Scientist: How does an antibody grip a surface where arginines and polar side chains lie among exposed greasy ones? Covering the greasy parts sheds water favorably, but buried charges need partners. That is the problem at this site on a Streptomyces zinc finger domain-containing protein.

The target sequence is: MTSRAQLRLPQIEMRCSWCQASPGDPCTNQRGNRARRTDTHTARRDLWVIATTACPDCQAPAGTGCSAANGLPLTGVHPQREKSAADEHARAVEESSRNVQGRAERPR

The starting antibody Fv is: VH: EVKLVESGGDLVKPGGSLKLSCAASGFTFSDYYMSWVRQTPDKRLEWVATIEDDGDDTYYPDSVKGRFTISRDNAKNTLYLQMSSLKSEDTAMYYCAREDPHTGWGLEYWGQGTTVTVSS VL: DIELTQSPSSLTVTAGEKVTMSCKSSQSLVESKVKISFLTWYQQKPGQPPKLLIYWASYRYSGVPDRFTGSGSGRDFTLTISSVQAEDLAVYYCQNLYDTPRTFGAGTKLELK

In silico complex, binder last:
């Protein structure tokens, strides 16, 4: 068993534009009585990817959606942008764990 | 070619019921969210219902909630709208429309519509 | 509910003119972390269903001519046609995609003199 905290779905920090779930809350249906526990609406994840990183394929900066090779907007995000966002999140989680551990061990 | 064909529009009396259908072709129906949007005689557009790709989650405005039920049969590539307790303000052209769950851009493809008239 | 107010309700113009039309939202449509405004414009020609024209306030959908330009952010949005063609005669609708219900504006009708 590792000492690392289980990774949360990072897109949870975004408001969901589809179901209007607040940051930190799981996606749900319109009535709010069926929470999605293992995933989110796809639009929520894609917006989180866009907010998190630039696209290595189309060079869209963070905050800007991807463009296809023909210059037209891309449906969703490039797979490498999604991977880049996931890698960046994993590094941030790892750095946060080390900082908390280092602080707790710090002498007076 | 994406194609959406609505059917089932008719003249009904207030309080009546009607079921609309939308036959889909030219795309993988089960990958997409589907919506009904109506256009009233004054040309105003009103979103009526949305159903997610697997059919489990549905969404309605207060104006139709409890009276209308959106459903889908992914094996038959067909979207449905069951309407009950119909009112004169439900008179409209009803469009079936497709939405890509990845984009949030809105309704990319629309059918030609089917007309519902609620009149005594 | 988010209300969208479109103005003017109609325009009559000469072919080749530049036209602008407005869509104003009762609430901001901006997703702050991505600076995207969730506003979509549709074009509906007589006897046809609406067609998606502009998404995210300013992005042209596939196949839309570059004479169509969407602009604005937050609450105030503009659709501009730089040189009106005969085939542009239509009703133009904006739609809120930020929150439920996904309300439409009342439309702006474009007519040719």

Colleague: All structures and outcomes here come from computational assessment of the interface, not from experiment. H: and L: mark the heavy and light chains, and unprefixed residues are the target's. Numbering runs sequentially along each chain, following no antibody scheme.

Scientist: What comes of glutamine in place of L:Ser62 together with isoleucine in place of L:Leu97?

Colleague: The serine, in CDR-L2, grazes Leu72, and the leucine, in CDR-L3, grazes Ser17. The pair underperforms in silico, so the starting design remains the incumbent, our best so far. No reliable pose emerges to explain why or to single out either edit.

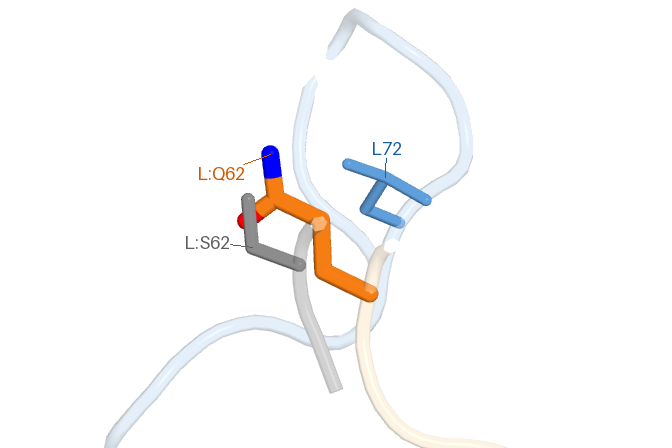
Glutamine in place of L:Ser62 near Leu72, with the old side chain gray, the new one orange and the target blue. Only one of the repeated predictions is pictured each time, with dashes for its possible hydrogen bonds; the text follows the consensus of the predictions, so the two can differ.

Scientist: And leucine in place of H:Gly104, in CDR-H3?

Colleague: The glycine has no lasting target contact. This edit is predicted to be advantageous and joins the incumbent. Leucine nestles against Ser17, Trp18 and Ala43, probably filling vacant space with nonpolar surface. Meanwhile, Arg15 switches its salt bridge from L:Asp99 to L:Glu31, and L:Tyr59 meets Pro73.

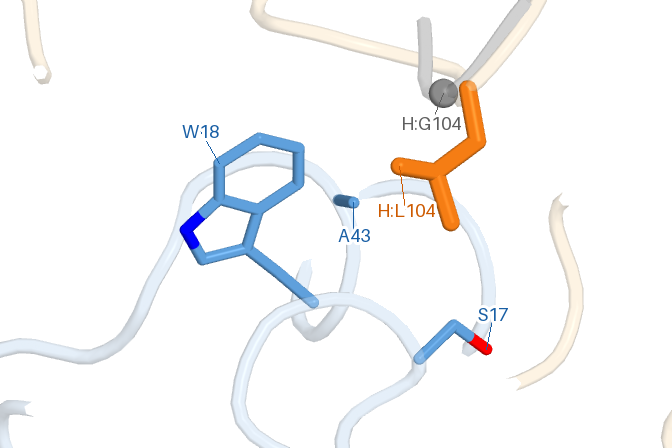
Leucine in place of H:Gly104, with Ser17, Trp18 and Ala43.

Scientist: How about proline in place of H:Asp57?

Colleague: In the incumbent, this CDR-H2 aspartate rests against Asn29. Proline is expected to hurt and is dropped. It still touches Asn29, so direct contacts explain little. Perhaps it constrains the loop, or the negative charge is missed near Arg34 and Arg36.

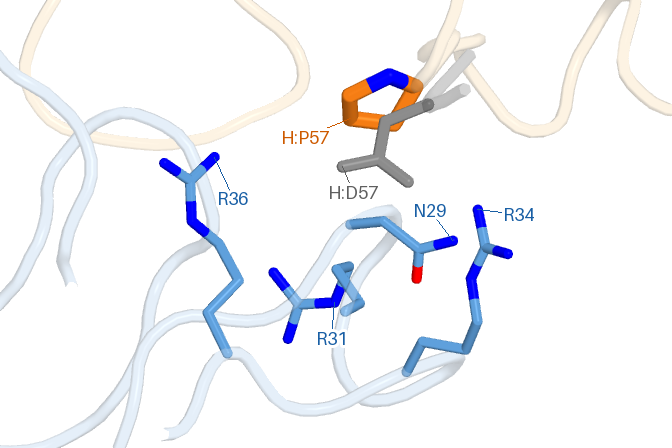
Proline in place of H:Asp57, with Asn29, Arg31, Arg34 and Arg36.

Scientist: In the same loop, what does isoleucine in place of H:Tyr59 do?

Colleague: The tyrosine lies against Trp18 and Gln30 and hydrogen-bonds to His41. The design underperforms the incumbent in silico. Isoleucine retains only Gln30, and the backbone of H:Tyr60 loses its hydrogen bond to that residue. A shorter side chain without ring or hydroxyl apparently cannot span these partners.

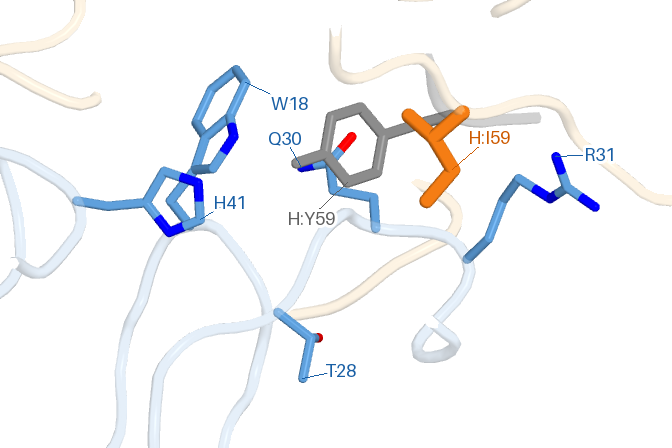
Isoleucine in place of H:Tyr59, with Trp18, Gln30 and His41.

Scientist: What about arginine in place of H:Tyr33?

Colleague: That CDR-H1 ring sits against Trp18. The edit is predicted to be severely damaging, and the incumbent stands. With no dependable pose, I can only infer that a flexible cation is a poor substitute for aromatic packing here.

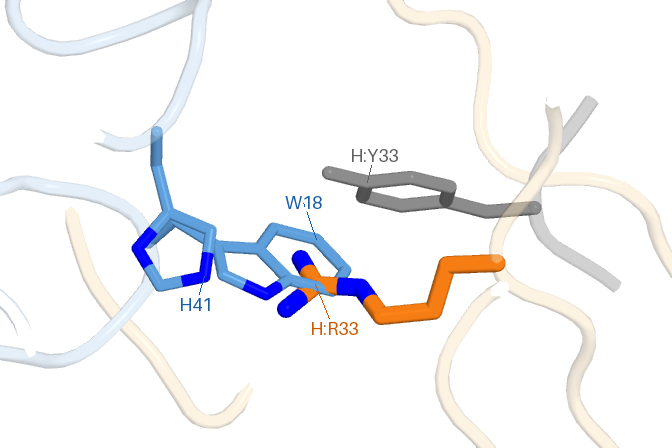
Arginine in place of H:Tyr33, overlaid on the earlier design's pose, with Trp18 and His41.

Scientist: And aspartate in place of L:Ser62?

Colleague: The serine only brushes Leu72. Aspartate is predicted to be tolerated, without benefit, and is not kept. It brushes Leu72 too, suggesting a peripheral position, and a restored salt bridge between L:Asp99 and Arg15 brings no evident gain.

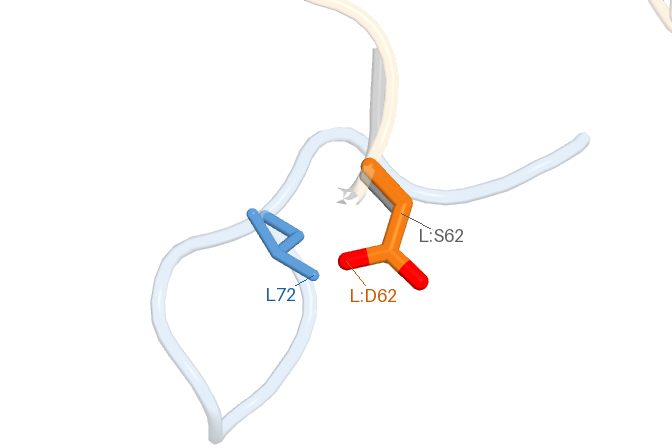
Aspartate in place of L:Ser62, with Leu72.

Scientist: Also in CDR-L2, how does lysine in place of L:Tyr59 fare?

Colleague: The tyrosine leans on Pro73. Lysine outperforms it in silico and is carried forward. It merely skims Thr64, but H:His102 gains contact with Gly76, and L:Phe38 with Ser17. The benefit may be indirect, since lysine's own contact hardly explains it.

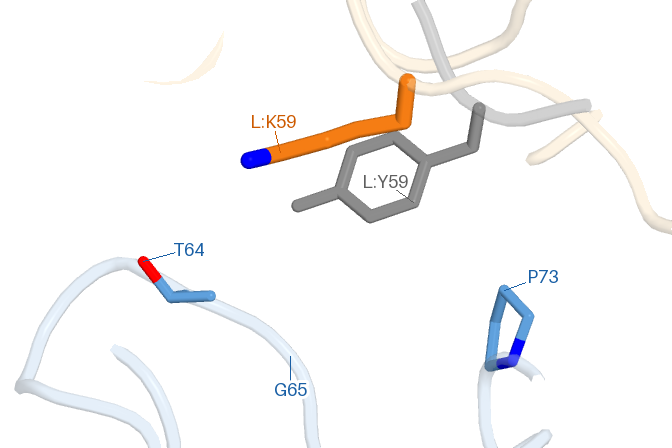
Lysine in place of L:Tyr59, with Thr64, Gly65 and Pro73.

Scientist: What happens with methionine in place of L:Lys33, in CDR-L1?

Colleague: The lysine lies along Met14. Methionine is expected to help, and it enters the incumbent. It reaches both Glu13 and Met14, while L:Glu31 and L:Val34 also close on Met14, and the valine trades Leu47 for Ile50. An uncharged chain plausibly settles more easily on this greasy patch.

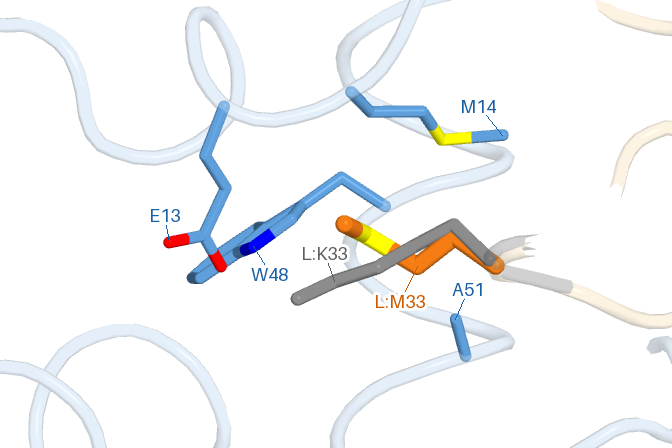
Methionine in place of L:Lys33, with Glu13, Met14, Trp48 and Ala51.

Scientist: And asparagine in place of L:Asp99, in CDR-L3?

Colleague: The aspartate makes only glancing contact with Arg15 and Gln20. The design comes out level in silico, so the incumbent stays. Asparagine hydrogen-bonds to Arg15, but H:Asp100 loses its packing against Thr75, possibly offsetting that.

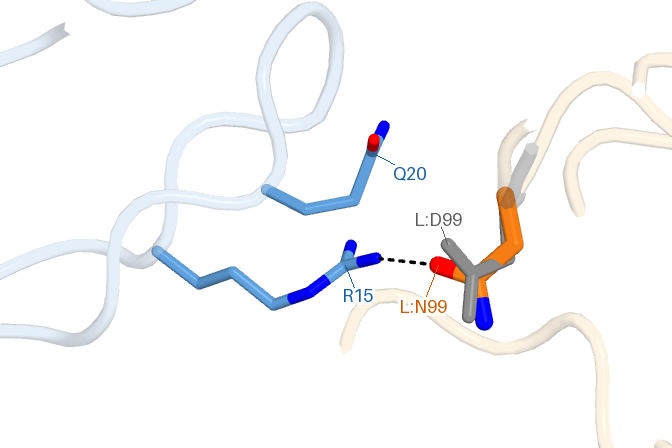
Asparagine in place of L:Asp99, with Arg15 and Gln20.

Scientist: What of valine in place of H:Leu104 plus phenylalanine in place of L:Arg102?

Colleague: The leucine touches Ser17, Trp18 and Ala43, while the CDR-L3 arginine presses on Trp18 and hydrogen-bonds to its backbone. Together the edits are expected to hurt badly, and both are discarded. No trustworthy pose results. Disturbing two neighbors of Trp18 may be too much, but the blame cannot be divided.

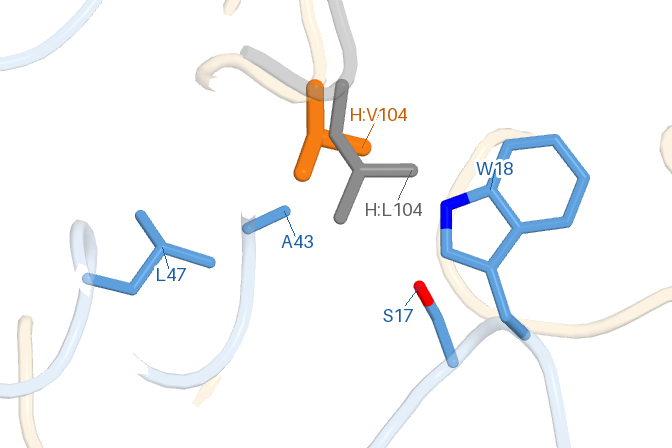
Valine in place of H:Leu104, with Ser17, Trp18, Ala43 and Leu47.

Scientist: What of leucine in place of L:Phe38 plus asparagine in place of L:Asp99?

Colleague: The CDR-L1 phenylalanine contacts Ser17 and Leu47, and the aspartate still grazes Arg15 and Gln20. This design outperforms the incumbent in silico and replaces it. Leucine makes no persistent contact, whereas asparagine hydrogen-bonds to Arg15 and Gln20. Elsewhere, H:Asp57 gains a salt bridge to Arg36, H:Tyr59 a hydrogen bond to His41, and H:His102 contact with Asp46, though H:Glu52 and H:Leu104 lose interactions with Trp18. Since asparagine alone is neutral, the leucine seems to contribute, alone or jointly, perhaps by letting the interface resettle.

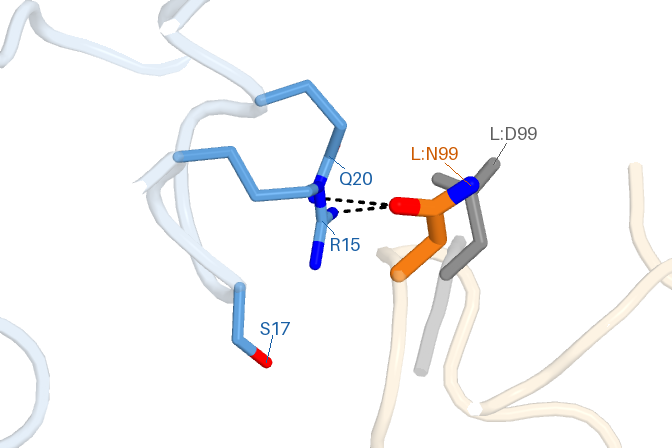
Asparagine in place of L:Asp99, with Arg15, Ser17 and Gln20.

Scientist: How about asparagine in place of H:Asp57 with isoleucine in place of L:Arg102?

Colleague: The aspartate now touches Asn29 and forms salt bridges with Arg34 and Arg36. L:Arg102 hydrogen-bonds to Ser17 and rests on Trp18. The combination is predicted to be damaging and is left behind. The Asn29 and Trp18 contacts survive, but those salt bridges and hydrogen bonds vanish. Either loss could matter, despite new backbone hydrogen bonds from L:Thr100 to Ser17 and Gln20.

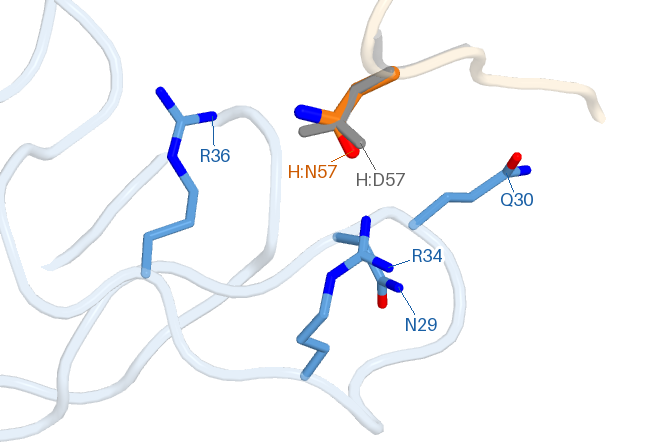
Asparagine in place of H:Asp57, with Asn29, Arg34 and Arg36.

Scientist: What does methionine in place of H:Trp105 do?

Colleague: This CDR-H3 tryptophan covers Pro73, Leu74 and Thr75. In silico, methionine underperforms, so tryptophan stays. The replacement just grazes Thr75, suggesting that a thin chain cannot match a broad ring across this loop.

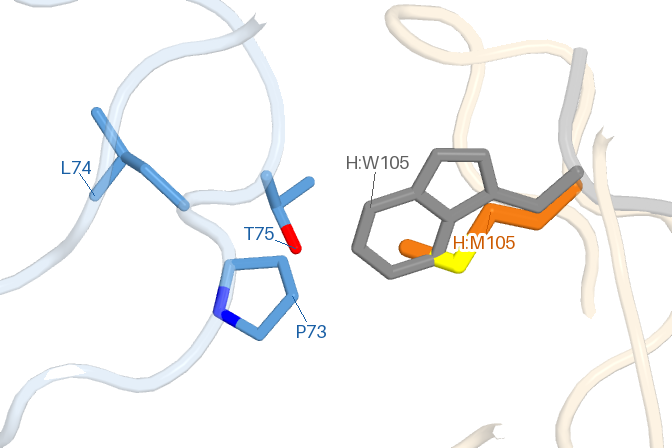
Methionine in place of H:Trp105, with Pro73, Leu74 and Thr75.

Scientist: And phenylalanine in place of L:Tyr55, in the framework?

Colleague: The tyrosine scarcely reaches Pro73. The edit is expected neither to help nor to hurt, and is not adopted. Phenylalanine sits more fully against Pro73, so the hydroxyl looks dispensable and the added packing of little value.

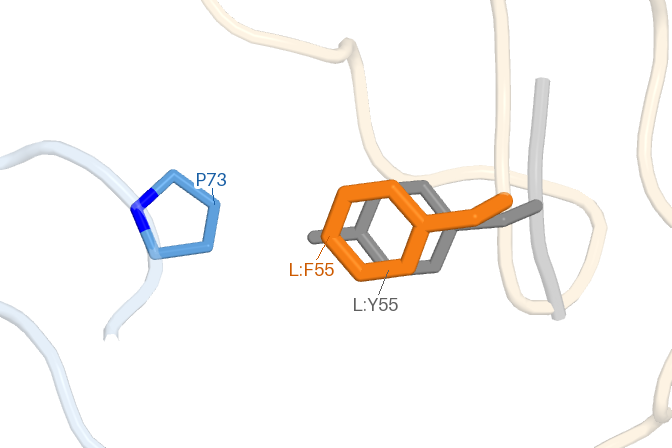
Phenylalanine in place of L:Tyr55, with Pro73.

Scientist: How does tryptophan in place of L:Arg102 fare?

Colleague: The arginine has its hydrogen bonds to Ser17 and its contact with Trp18. Tryptophan is predicted to be tolerated, leaving the incumbent unchanged. It lies against both residues, while L:Thr100 gains backbone hydrogen bonds to Ser17 and Gln20. These may compensate, so a positive charge seems unnecessary here.

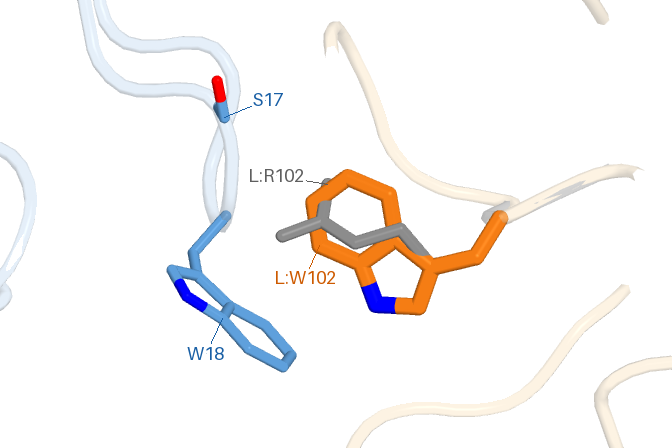
Tryptophan in place of L:Arg102, with Ser17 and Trp18.

Scientist: What about isoleucine in place of H:His102, in CDR-H3?

Colleague: The histidine fits against Thr42, Asp46 and Gly76 and hydrogen-bonds to Asp46. The design underperforms by a wide margin in silico and is set aside. Isoleucine keeps those neighbors and adds Thr75, but cannot make the hydrogen bond. Covering a carboxylate without a polar partner is the likely cost.

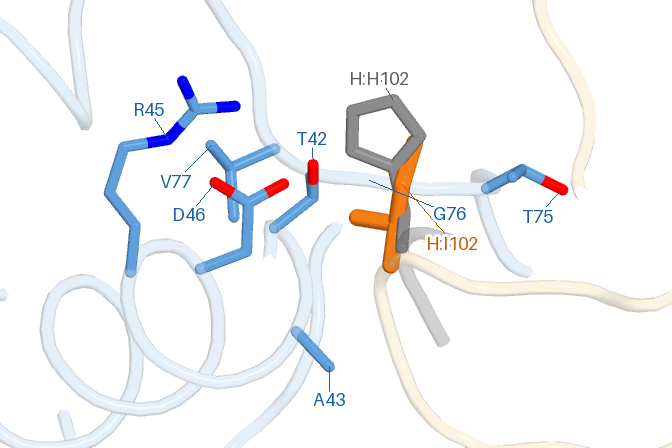
Isoleucine in place of H:His102, with Thr42, Asp46, Thr75 and Gly76.

Scientist: And alanine in place of L:Val34 with histidine in place of L:Tyr98?

Colleague: The CDR-L1 valine touches Ile50 and Ala51. The CDR-L3 tyrosine lies on Arg15, and its backbone hydrogen-bonds to Arg15 and Ser17. The pair is predicted to be tolerated but is not kept. Alanine retains only Ala51, and histidine only the backbone bond to Arg15, so the lost contacts may count for little.

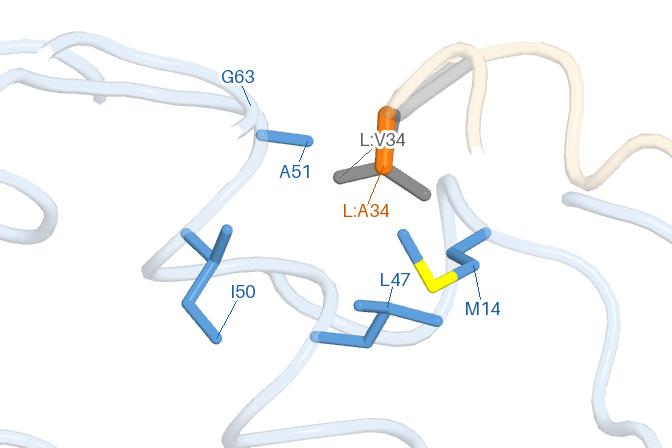
Alanine in place of L:Val34, with Met14, Leu47, Ile50 and Ala51.

Scientist: Which design is best overall?

Colleague: The incumbent, which far outperforms the start in silico. It carries leucine in place of H:Gly104, methionine in place of L:Lys33, leucine in place of L:Phe38, lysine in place of L:Tyr59 and asparagine in place of L:Asp99.

Its sequence is: VH: EVKLVESGGDLVKPGGSLKLSCAASGFTFSDYYMSWVRQTPDKRLEWVATIEDDGDDTYYPDSVKGRFTISRDNAKNTLYLQMSSLKSEDTAMYYCAREDPHTLWGLEYWGQGTTVTVSS VL: DIELTQSPSSLTVTAGEKVTMSCKSSQSLVESMVKISLLTWYQQKPGQPPKLLIYWASKRYSGVPDRFTGSGSGRDFTLTISSVQAEDLAVYYCQNLYNTPRTFGAGTKLELK

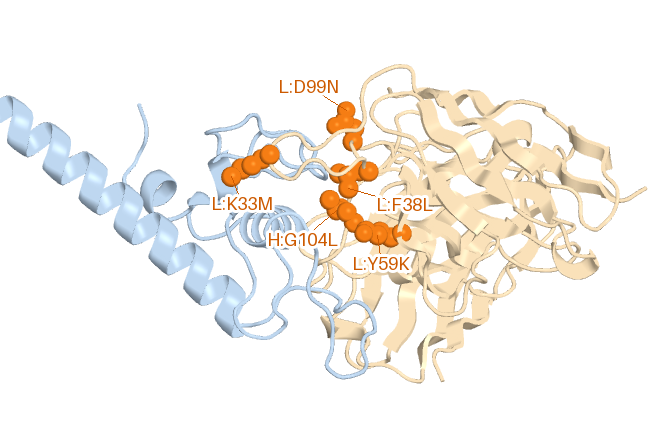
The whole final complex, with the target pale blue, the binder pale orange and side chains that differ from the start as orange spheres.

Scientist: So what does this target want from a binder?

Colleague: The predictions favor aromatic rings against Trp18, from H:Tyr33 and H:Tyr59, and the broad H:Trp105 across Pro73 to Thr75. They favor nonpolar bulk at H:Leu104 beside Ser17 and Ala43, and uncharged L:Met33 against Met14. The target's charges appear best met by a hydrogen-bonding H:His102 at Asp46 and, less certainly, an acidic H:Asp57 near Arg34 and Arg36. L:Lys59 and the pairing of L:Leu38 with L:Asn99 are also preferred, for less clear reasons.

There is some latitude at L:Tyr55, L:Ser62 and L:Arg102. The predictions argue against giving up those heavy-chain rings, putting proline in place of H:Asp57, or trading the polar partner of Asp46 for extra greasy contact.